A single tyrosine stands among the aliphatic side chains of this binding site, a mostly helical surface on subunit E of an archaeal V-type proton ATPase. The binder is a 71-residue miniprotein that lays two helices against it. All structures and binding effects described here are computed, and none has been measured.

Target sequence: MSGASLEVKRAMLNARKELLDEVNEKAKEAVSQLPADKNLKVLKSVIEKNQANNSRISSNKKDEPVVRKLTKLTYSGEINCIGGVIIENENRTEYLDLRYETILKKVSERSLKQVSDILFG

Starting binder: MSRRERRRRILSRIGSRALRRLKRQFPELVPPPFDDFDEGNYDEEAVRPLQAAVIAALAGVILQDFLALLA

Folding the sequences together gives this model.
Amino acid sequence: MSGASLEVKRAMLNARKELLDEVNEKAKEAVSQLPADKNLKVLKSVIEKNQANNSRISSNKKDEPVVRKLTKLTYSGEINCIGGVIIENENRTEYLDLRYETILKKVSERSLKQVSDILFG
Amino acid sequence: MSRRERRRRILSRIGSRALRRLKRQFPELVPPPFDDFDEGNYDEEAVRPLQAAVIAALAGVILQDFLALLA
Repeated sequence: MSGASLEVKRAMLNARKELLDEVNEKAKEAVSQLPADKNLKVLKSVIEKNQANNSRISSNKKDEPVVRKLTKLTYSGEINCIGGVIIENENRTEYLDLRYETILKKVSERSLKQVSDILFG
Repeated sequence: MSRRERRRRILSRIGSRALRRLKRQFPELVPPPFDDFDEGNYDEEAVRPLQAAVIAALAGVILQDFLALLA
């Protein structure tokens, strides 16, 4: 591969990485800015599916009032996240990381082929 | 050609092709004026808005998957 051909390939790969990074950052922004009614619906679903046999729940400060209304689990304190919750069992030997950024990373990884096919097909 | 011009042409081509695929697969995520986009008639001065529309639409695809997973 010649020096000029290698430079073109590097430029293409850099452009691809930058576009994918921008898409993922835009998705993170969109999730962090969910309207209150959608945020409530997502939090309700996450909590309902995961609260059984657990004792403690944590969220960011903004969502504390909503989370307290959605569950009888003990509110364990503020965590630094764009949304979602952490749910723990009574003796804190296990926990569920259900923060929006954690879930979104997994969704983005699962969506990578679809997004890449549309961008680069 | 300069590195900046080469990069702009790469991004323009990626954006226009991606928009065509998005119009076909996710027409609800493609906002005006790009819902009437035609590769043969697109304005080269609209490269930055085109790229922004493509990025926003693809972020929308990921958001749809996020919401579908959680409810």

The binder's first helix runs from target Val8 and Met12 toward Ile118 and Leu119, while its second passes target Val23 and Val115 to reach the tyrosine, Tyr100. Each mutant is made from and compared with the working design, the best so far, which is initially the starting binder.

The first mutant, p.Phe66Trp/p.Ala71Lys, is an equally good predicted binder. Tryptophan keeps the phenylalanine's contacts with target Val31, Tyr100, Ile103 and Leu104, adds Leu34, Val42 and Val107, and hydrogen bonds to the Tyr100 backbone. Binder Lys71 gains a backbone hydrogen bond to target Lys49. The pocket appears to accept a larger ring without rewarding it.

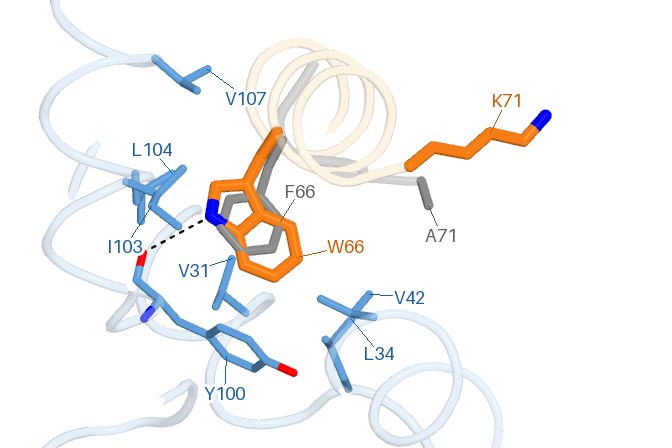
p.Phe66Trp/p.Ala71Lys with target Val31, Tyr100, Ile103 and Leu104; old side chains are gray, new ones orange and target residues blue. The close-ups each come from a single predicted structure, whose polar contacts are dashed; the text goes by what most predictions agree on, which may be fewer bonds.

With p.Ala18Val/p.Leu22Gln, the design becomes a much poorer predicted binder. Originally Ala18 sits against target Ile118 and Leu119, and Leu22 against Ile118. The mutant cannot be placed reliably, so its contacts are unknown. Valine may crowd a close approach, or polar glutamine may be a poor cover for isoleucine.

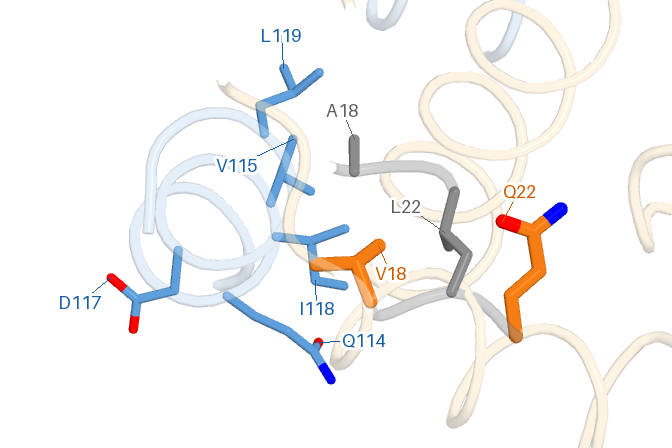
p.Ala18Val/p.Leu22Gln laid onto the earlier design's pose, near target Val115, Ile118 and Leu119.

The pair p.Gln25His/p.Ala59Leu gives a far poorer predicted binder. Histidine meets target Ile118, which glutamine only grazes, and leucine keeps alanine's neighbours, target Lys26 and Ala27. The first helix rearranges its contacts, however: binder Ile14 leaves target Leu19, and binder Ala18 trades Ile118 and Leu119 for Phe120. Extra bulk may be shifting the binder.

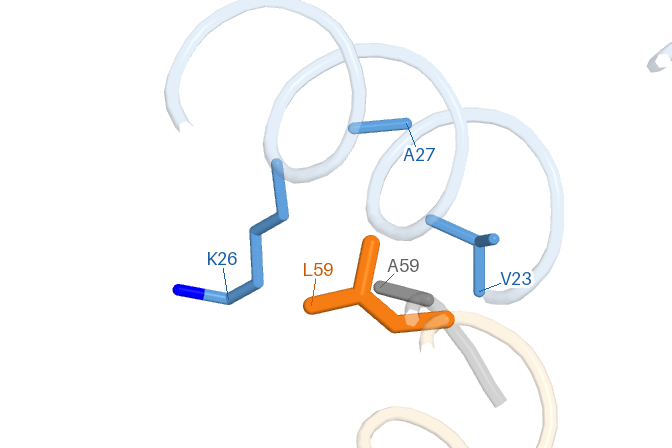
p.Ala59Leu beside target Val23, Lys26 and Ala27.

Predicted binding is essentially unchanged by p.Arg13Leu/p.Leu63Tyr. Position 13 loses a faint contact with target Met12. Tyrosine settles against target Ala30, Val31 and Leu34, which leucine only brushes, while binder Arg21 loses target Gly121. Both mutated positions seem to lie at a tolerant rim.

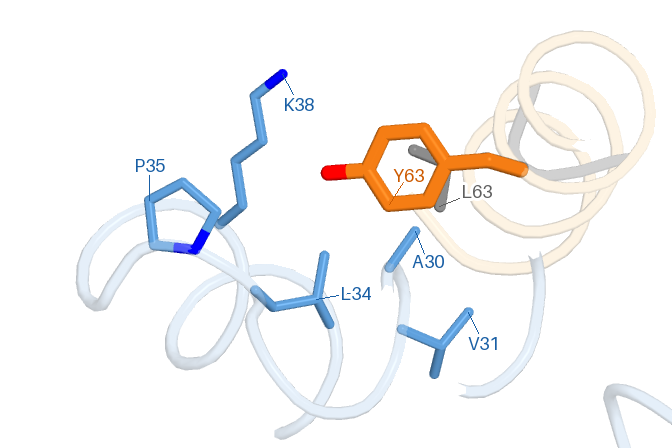
p.Leu63Tyr beside target Ala30, Val31 and Leu34.

The mutant p.Val61Met/p.Ile62Met is a comparable predicted binder. Met61 extends to target Gln114, Val115 and Ile118, and Met62 adds Ser108 to isoleucine's partners, Ala27 and Val115. Binder Leu58 loses Val115, so the flexible methionines may mostly redistribute the packing.

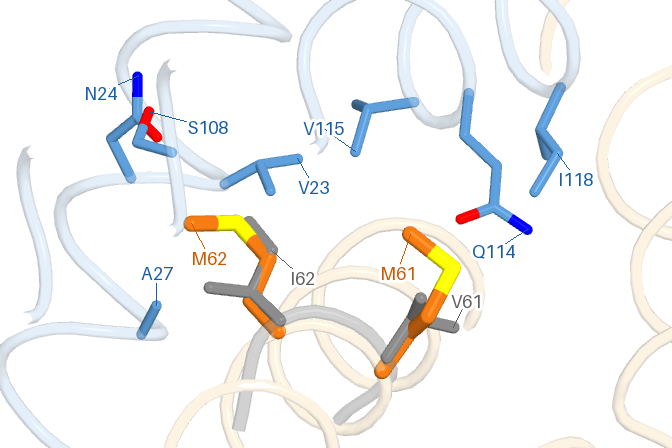
p.Val61Met/p.Ile62Met among target Ala27, Ser108, Gln114, Val115 and Ile118.

Combining p.Arg7Lys/p.Ile14Thr/p.Arg21Val/p.Leu58Ile yields a much poorer predicted binder. Lysine preserves the salt bridge to target Glu18, and Ile58 keeps leucine's partners. Thr14 loses target Met12 and brings a hydroxyl into nonpolar surroundings, while Val21 gives up target Gly121 and the hydrogen bond to the Ile118 backbone. These last two mutations are plausible causes, though neither is isolated.

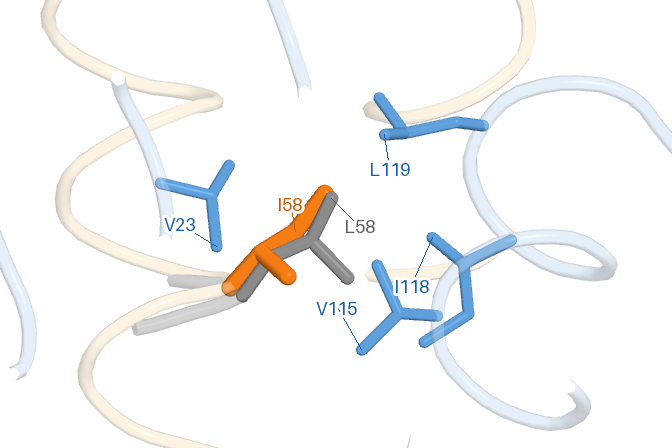
p.Leu58Ile among target Val23, Val115, Ile118 and Leu119.

Next, p.Leu58Val/p.Asp65Asn is a better predicted binder and becomes the working design. Valine retains target Val23, Val115 and Leu119 but releases Ile118, as does binder Ala18. Asparagine keeps the hydrogen bond to target Ser111 and adds one to Gln114, helped perhaps by an amide that can both donate and accept. At the far end, binder Arg6 gains target Ala11. The smaller valine may also seat more easily, but the two contributions cannot be separated here.

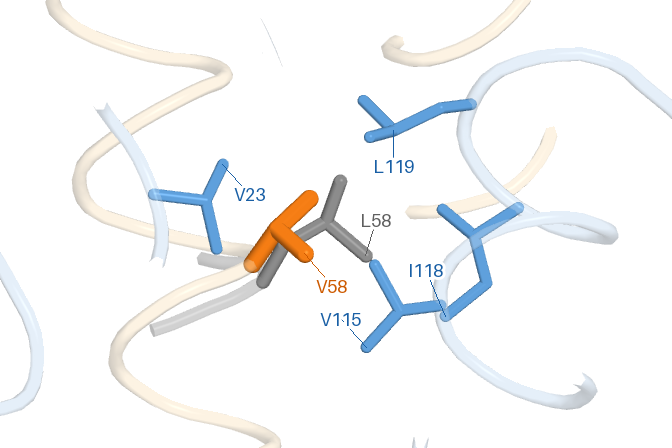
p.Leu58Val with target Val23, Val115, Ile118 and Leu119.

The mutations p.Arg21Gly/p.Ala56His make a poorer predicted binder. Glycine abandons arginine's contacts with target Ile118 and Gly121, including the hydrogen bond, and tends to loosen a helix. Position 56 only skims target Lys26 as either residue, so the missing arginine is the likelier cause.

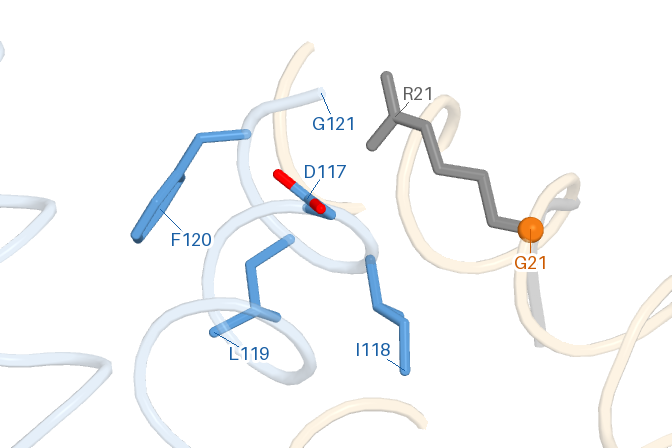
p.Arg21Gly near target Ile118 and Gly121.

A new working design comes from p.Gln51Thr/p.Leu70Val, a better predicted binder. Threonine drops glutamine's hydrogen bond to target Glu22 and scarcely reaches Leu19. Valine loses target Val46 but retains Val42, Ile103 and a backbone hydrogen bond to Ser45. Both side chains shrink and shed contacts, which leaves the gain unexplained.

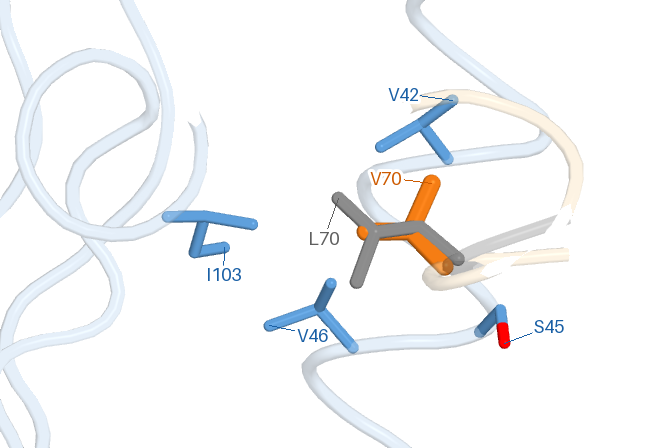
p.Leu70Val beside target Val42, Ser45, Val46 and Ile103.

The mutant p.Arg6Leu/p.Pro33Glu/p.Asn41Asp/p.Leu50Met is a better predicted binder and is carried forward whole. Leucine stays against target Glu7, Val8 and Ala11, although arginine's salt bridge to Glu7 disappears. The other mutated positions have no lasting target contact before or after, and binder Leu69 gains target Val107. Leucine may suit the nonpolar valine and alanine, but the distant mutations could matter through the binder's fold or charge.

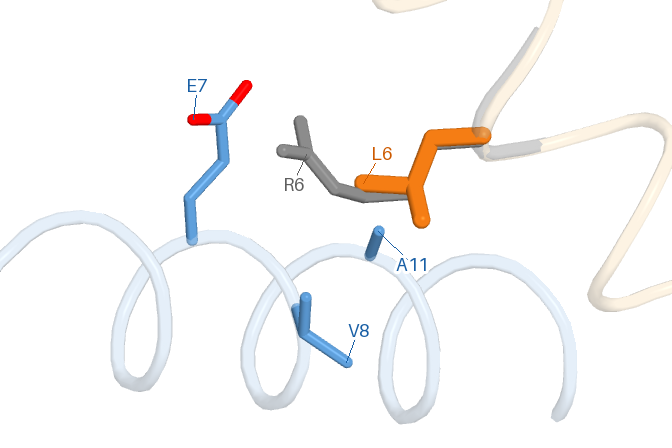
p.Arg6Leu against target Glu7, Val8 and Ala11.

With p.Ile62Lys/p.Ala71His, predicted binding stays level. Lysine's hydrocarbon stem keeps target Ala27 and Val115 and adds Val23, while the residue hydrogen bonds to Asn24 and Ser108. Histidine retains the backbone bond to target Lys49. Binder Asn65 loses its bond to target Ser111, which may offset the new polar contacts.

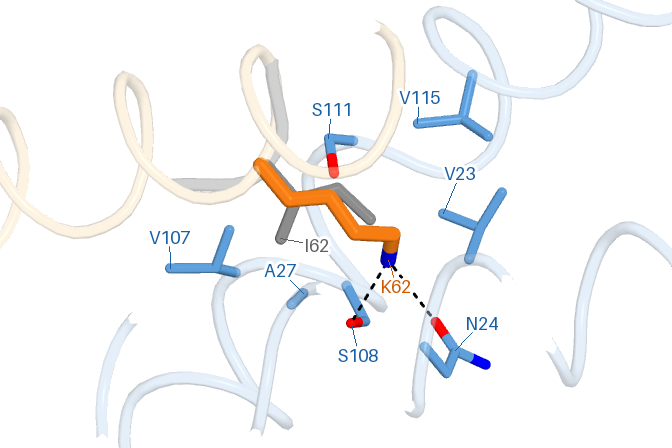
p.Ile62Lys among target Val23, Asn24, Ala27, Ser108 and Val115.

The set p.Arg3Ile/p.Ile10Gly/p.Leu11Ile/p.Ala59Leu is a much poorer predicted binder. Position 3 loses a marginal contact with target Glu7, Gly10 gives up Ala11 and Met12, and Ile11 moves from Leu19 to Ala15 and Glu18. Leu59 adds target Val23, while binder Leu6 and Ile14 also shed contacts. The first helix seems to lose its footing, and Ile14 again leaves target Leu19 in a mutant containing Leu59.

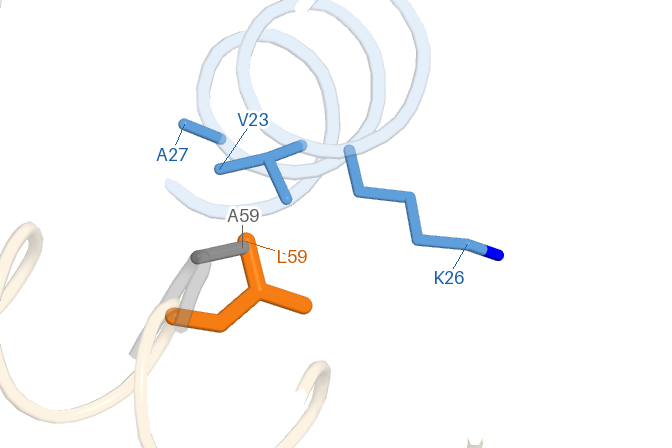
p.Ala59Leu with target Val23, Lys26 and Ala27.

For p.Ala18Ser/p.Arg21His/p.Ala59Leu/p.Ala71Leu, the result is a far poorer predicted binder. Serine gains hydrogen bonds to the backbone of target Ile118 and Leu119, but histidine, lying against Asp117 and Ile118, loses arginine's bond. Leu71 exchanges the bond to target Lys49 for contact with Lys41 and Val42. Leu59 adds target Val23, and binder Ile14 once more leaves Leu19. That recurrence suggests leucine acts as a wedge, though it is never tested alone.

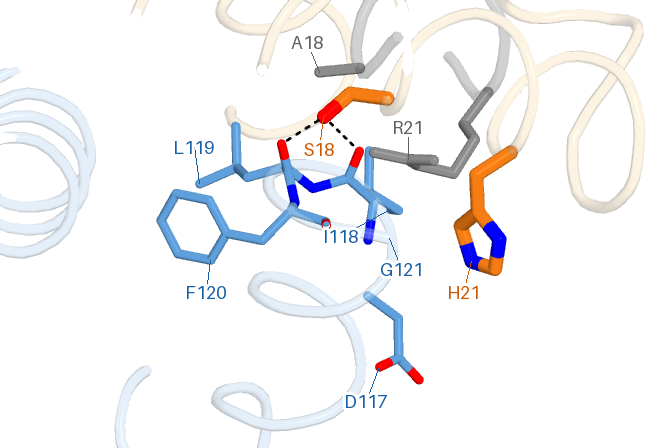
p.Ala18Ser/p.Arg21His near target Asp117, Ile118, Leu119 and Gly121.

The mutant p.Gln64Leu/p.Asn65Asp is neither a better nor a poorer predicted binder. Position 64 stays clear of the target, and aspartate keeps the hydrogen bond to target Ser111 while losing Gln114. That second bond therefore looks dispensable, hinting that Val58 matters more in the earlier gain, although the background now differs.

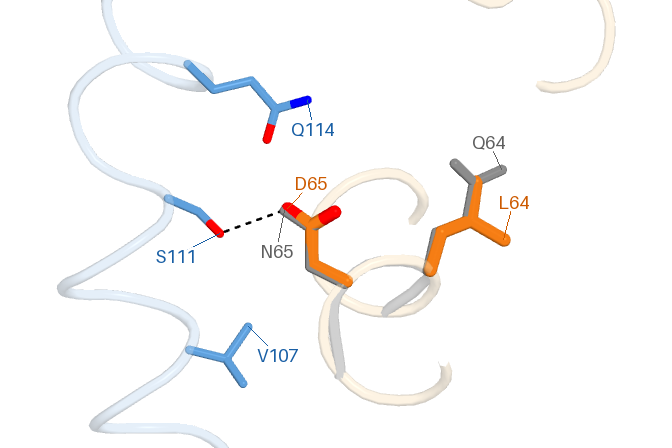
p.Gln64Leu/p.Asn65Asp near target Val107, Ser111 and Gln114.

Introducing p.Gln25Trp/p.Thr51Ile leaves a similar predicted binder. Tryptophan rests on target Ile118 and isoleucine on Leu19, both firming up glancing contacts. Added nonpolar surface at these edges seems to buy little. Tolerance of a large ring at 25 also points toward Leu59 as the problem in the earlier mutant with His25.

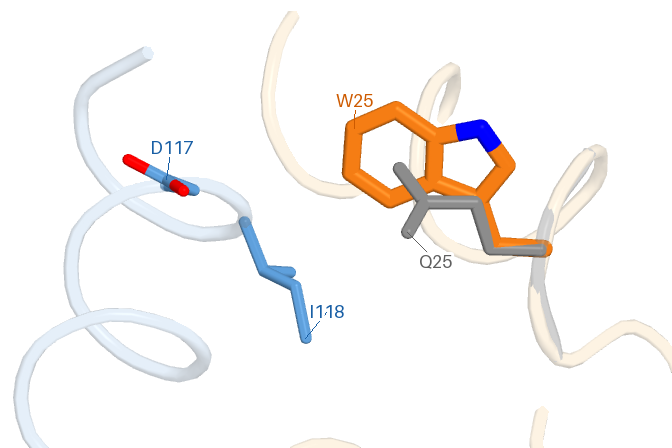
p.Gln25Trp beside target Asp117 and Ile118.

The combination p.Ile10Val/p.Arg21His/p.Val58Gln/p.Ala71Leu is a poorer predicted binder. Val10 keeps target Ala11 and Met12, but His21 lacks the hydrogen bond to Ile118, and Leu71 again swaps Lys49 for Lys41 and Val42. Gln58 leaves target Val23 and Leu119, touching Gln114 and Val115 instead. Its amide is probably ill suited to that hydrophobic pocket, and binder Leu11, Ala18 and Leu22 lose nonpolar contacts too.

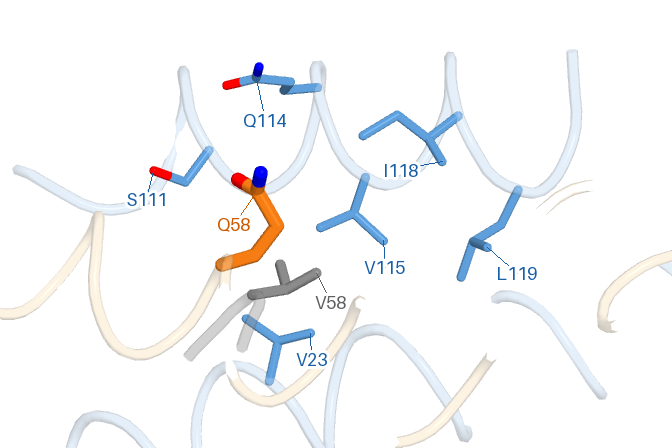
p.Val58Gln among target Val23, Gln114, Val115 and Leu119.

A much poorer predicted binder results from p.Ala18Leu/p.Ala56Thr/p.Val58Thr/p.Phe66Ala. Leu18 still meets target Leu119, and Thr56 remains peripheral. Thr58 trades target Leu119 for Ile118, placing a hydroxyl among hydrocarbons. Ala66 keeps only target Val107, vacating Val31, Tyr100, Ile103 and Leu104. The emptied pocket is a likely cost, but binder Arg21 and Leu22 also lose packing against Ile118, possibly through crowding at 18.

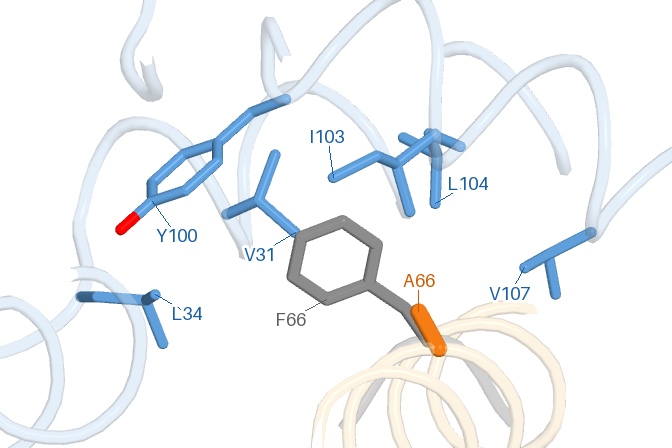
p.Phe66Ala facing target Val31, Tyr100, Ile103, Leu104 and Val107.

The mutant p.Ile55Val/p.Val70Ile is an equivalent predicted binder. Val55 keeps target Glu22 and Val23 but loses Leu19 and Lys26. Ile70 adds target Val46 and a backbone hydrogen bond to Lys49. The changes may cancel, or each may simply be tolerated.

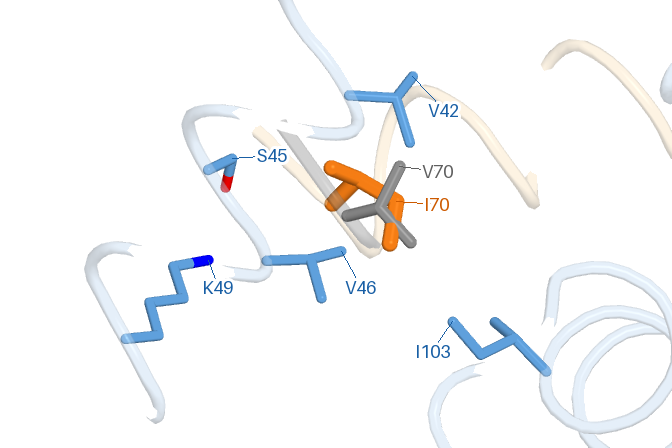
p.Val70Ile beside target Val42, Ser45, Val46, Lys49 and Ile103.

The best design overall carries p.Arg6Leu/p.Pro33Glu/p.Asn41Asp/p.Leu50Met/p.Gln51Thr/p.Leu58Val/p.Asp65Asn/p.Leu70Val. It is a far better predicted binder than the start, with a confidently modelled interface.

Final binder: MSRRELRRRILSRIGSRALRRLKRQFPELVPPEFDDFDEGDYDEEAVRPMTAAVIAAVAGVILQNFLALVA

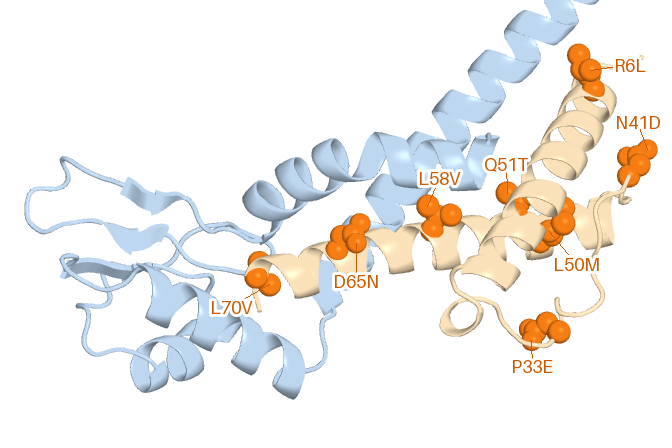
The final complex, with the target pale blue, the binder pale orange and side chains that differ from the start as orange spheres.

For this target, the predictions favor a snug, largely nonpolar face across both binder helices. On the first, they favor aliphatic residues at 6, 10, 11, 14 and 22, covering target Val8, Ala11, Met12, Leu19, Ile118 and Phe120. Alanine at 18 fits against target Leu119, arginine at 21 bonds to the Ile118 backbone, and a basic residue at 7 pairs with Glu18.

On the second helix, they favor valine at 58 among target Val23, Val115 and Leu119, alanine at 59, and an aromatic ring at 66 beside Tyr100. Binder position 62 accepts isoleucine, methionine or lysine, 65 takes asparagine or aspartate for target Ser111, and 70 suits valine or isoleucine near target Val42 and Ile103.

The changes to avoid are enlarging binder Ala18 or Ala59, replacing Arg21, putting polar groups at 14, 22 or 58, and stripping the side chain at 10 or 66. These warnings are inferences from mutations made in groups. Extra contacts at rim positions such as 25, 61 and 63 bring no predicted gain in the combinations tried.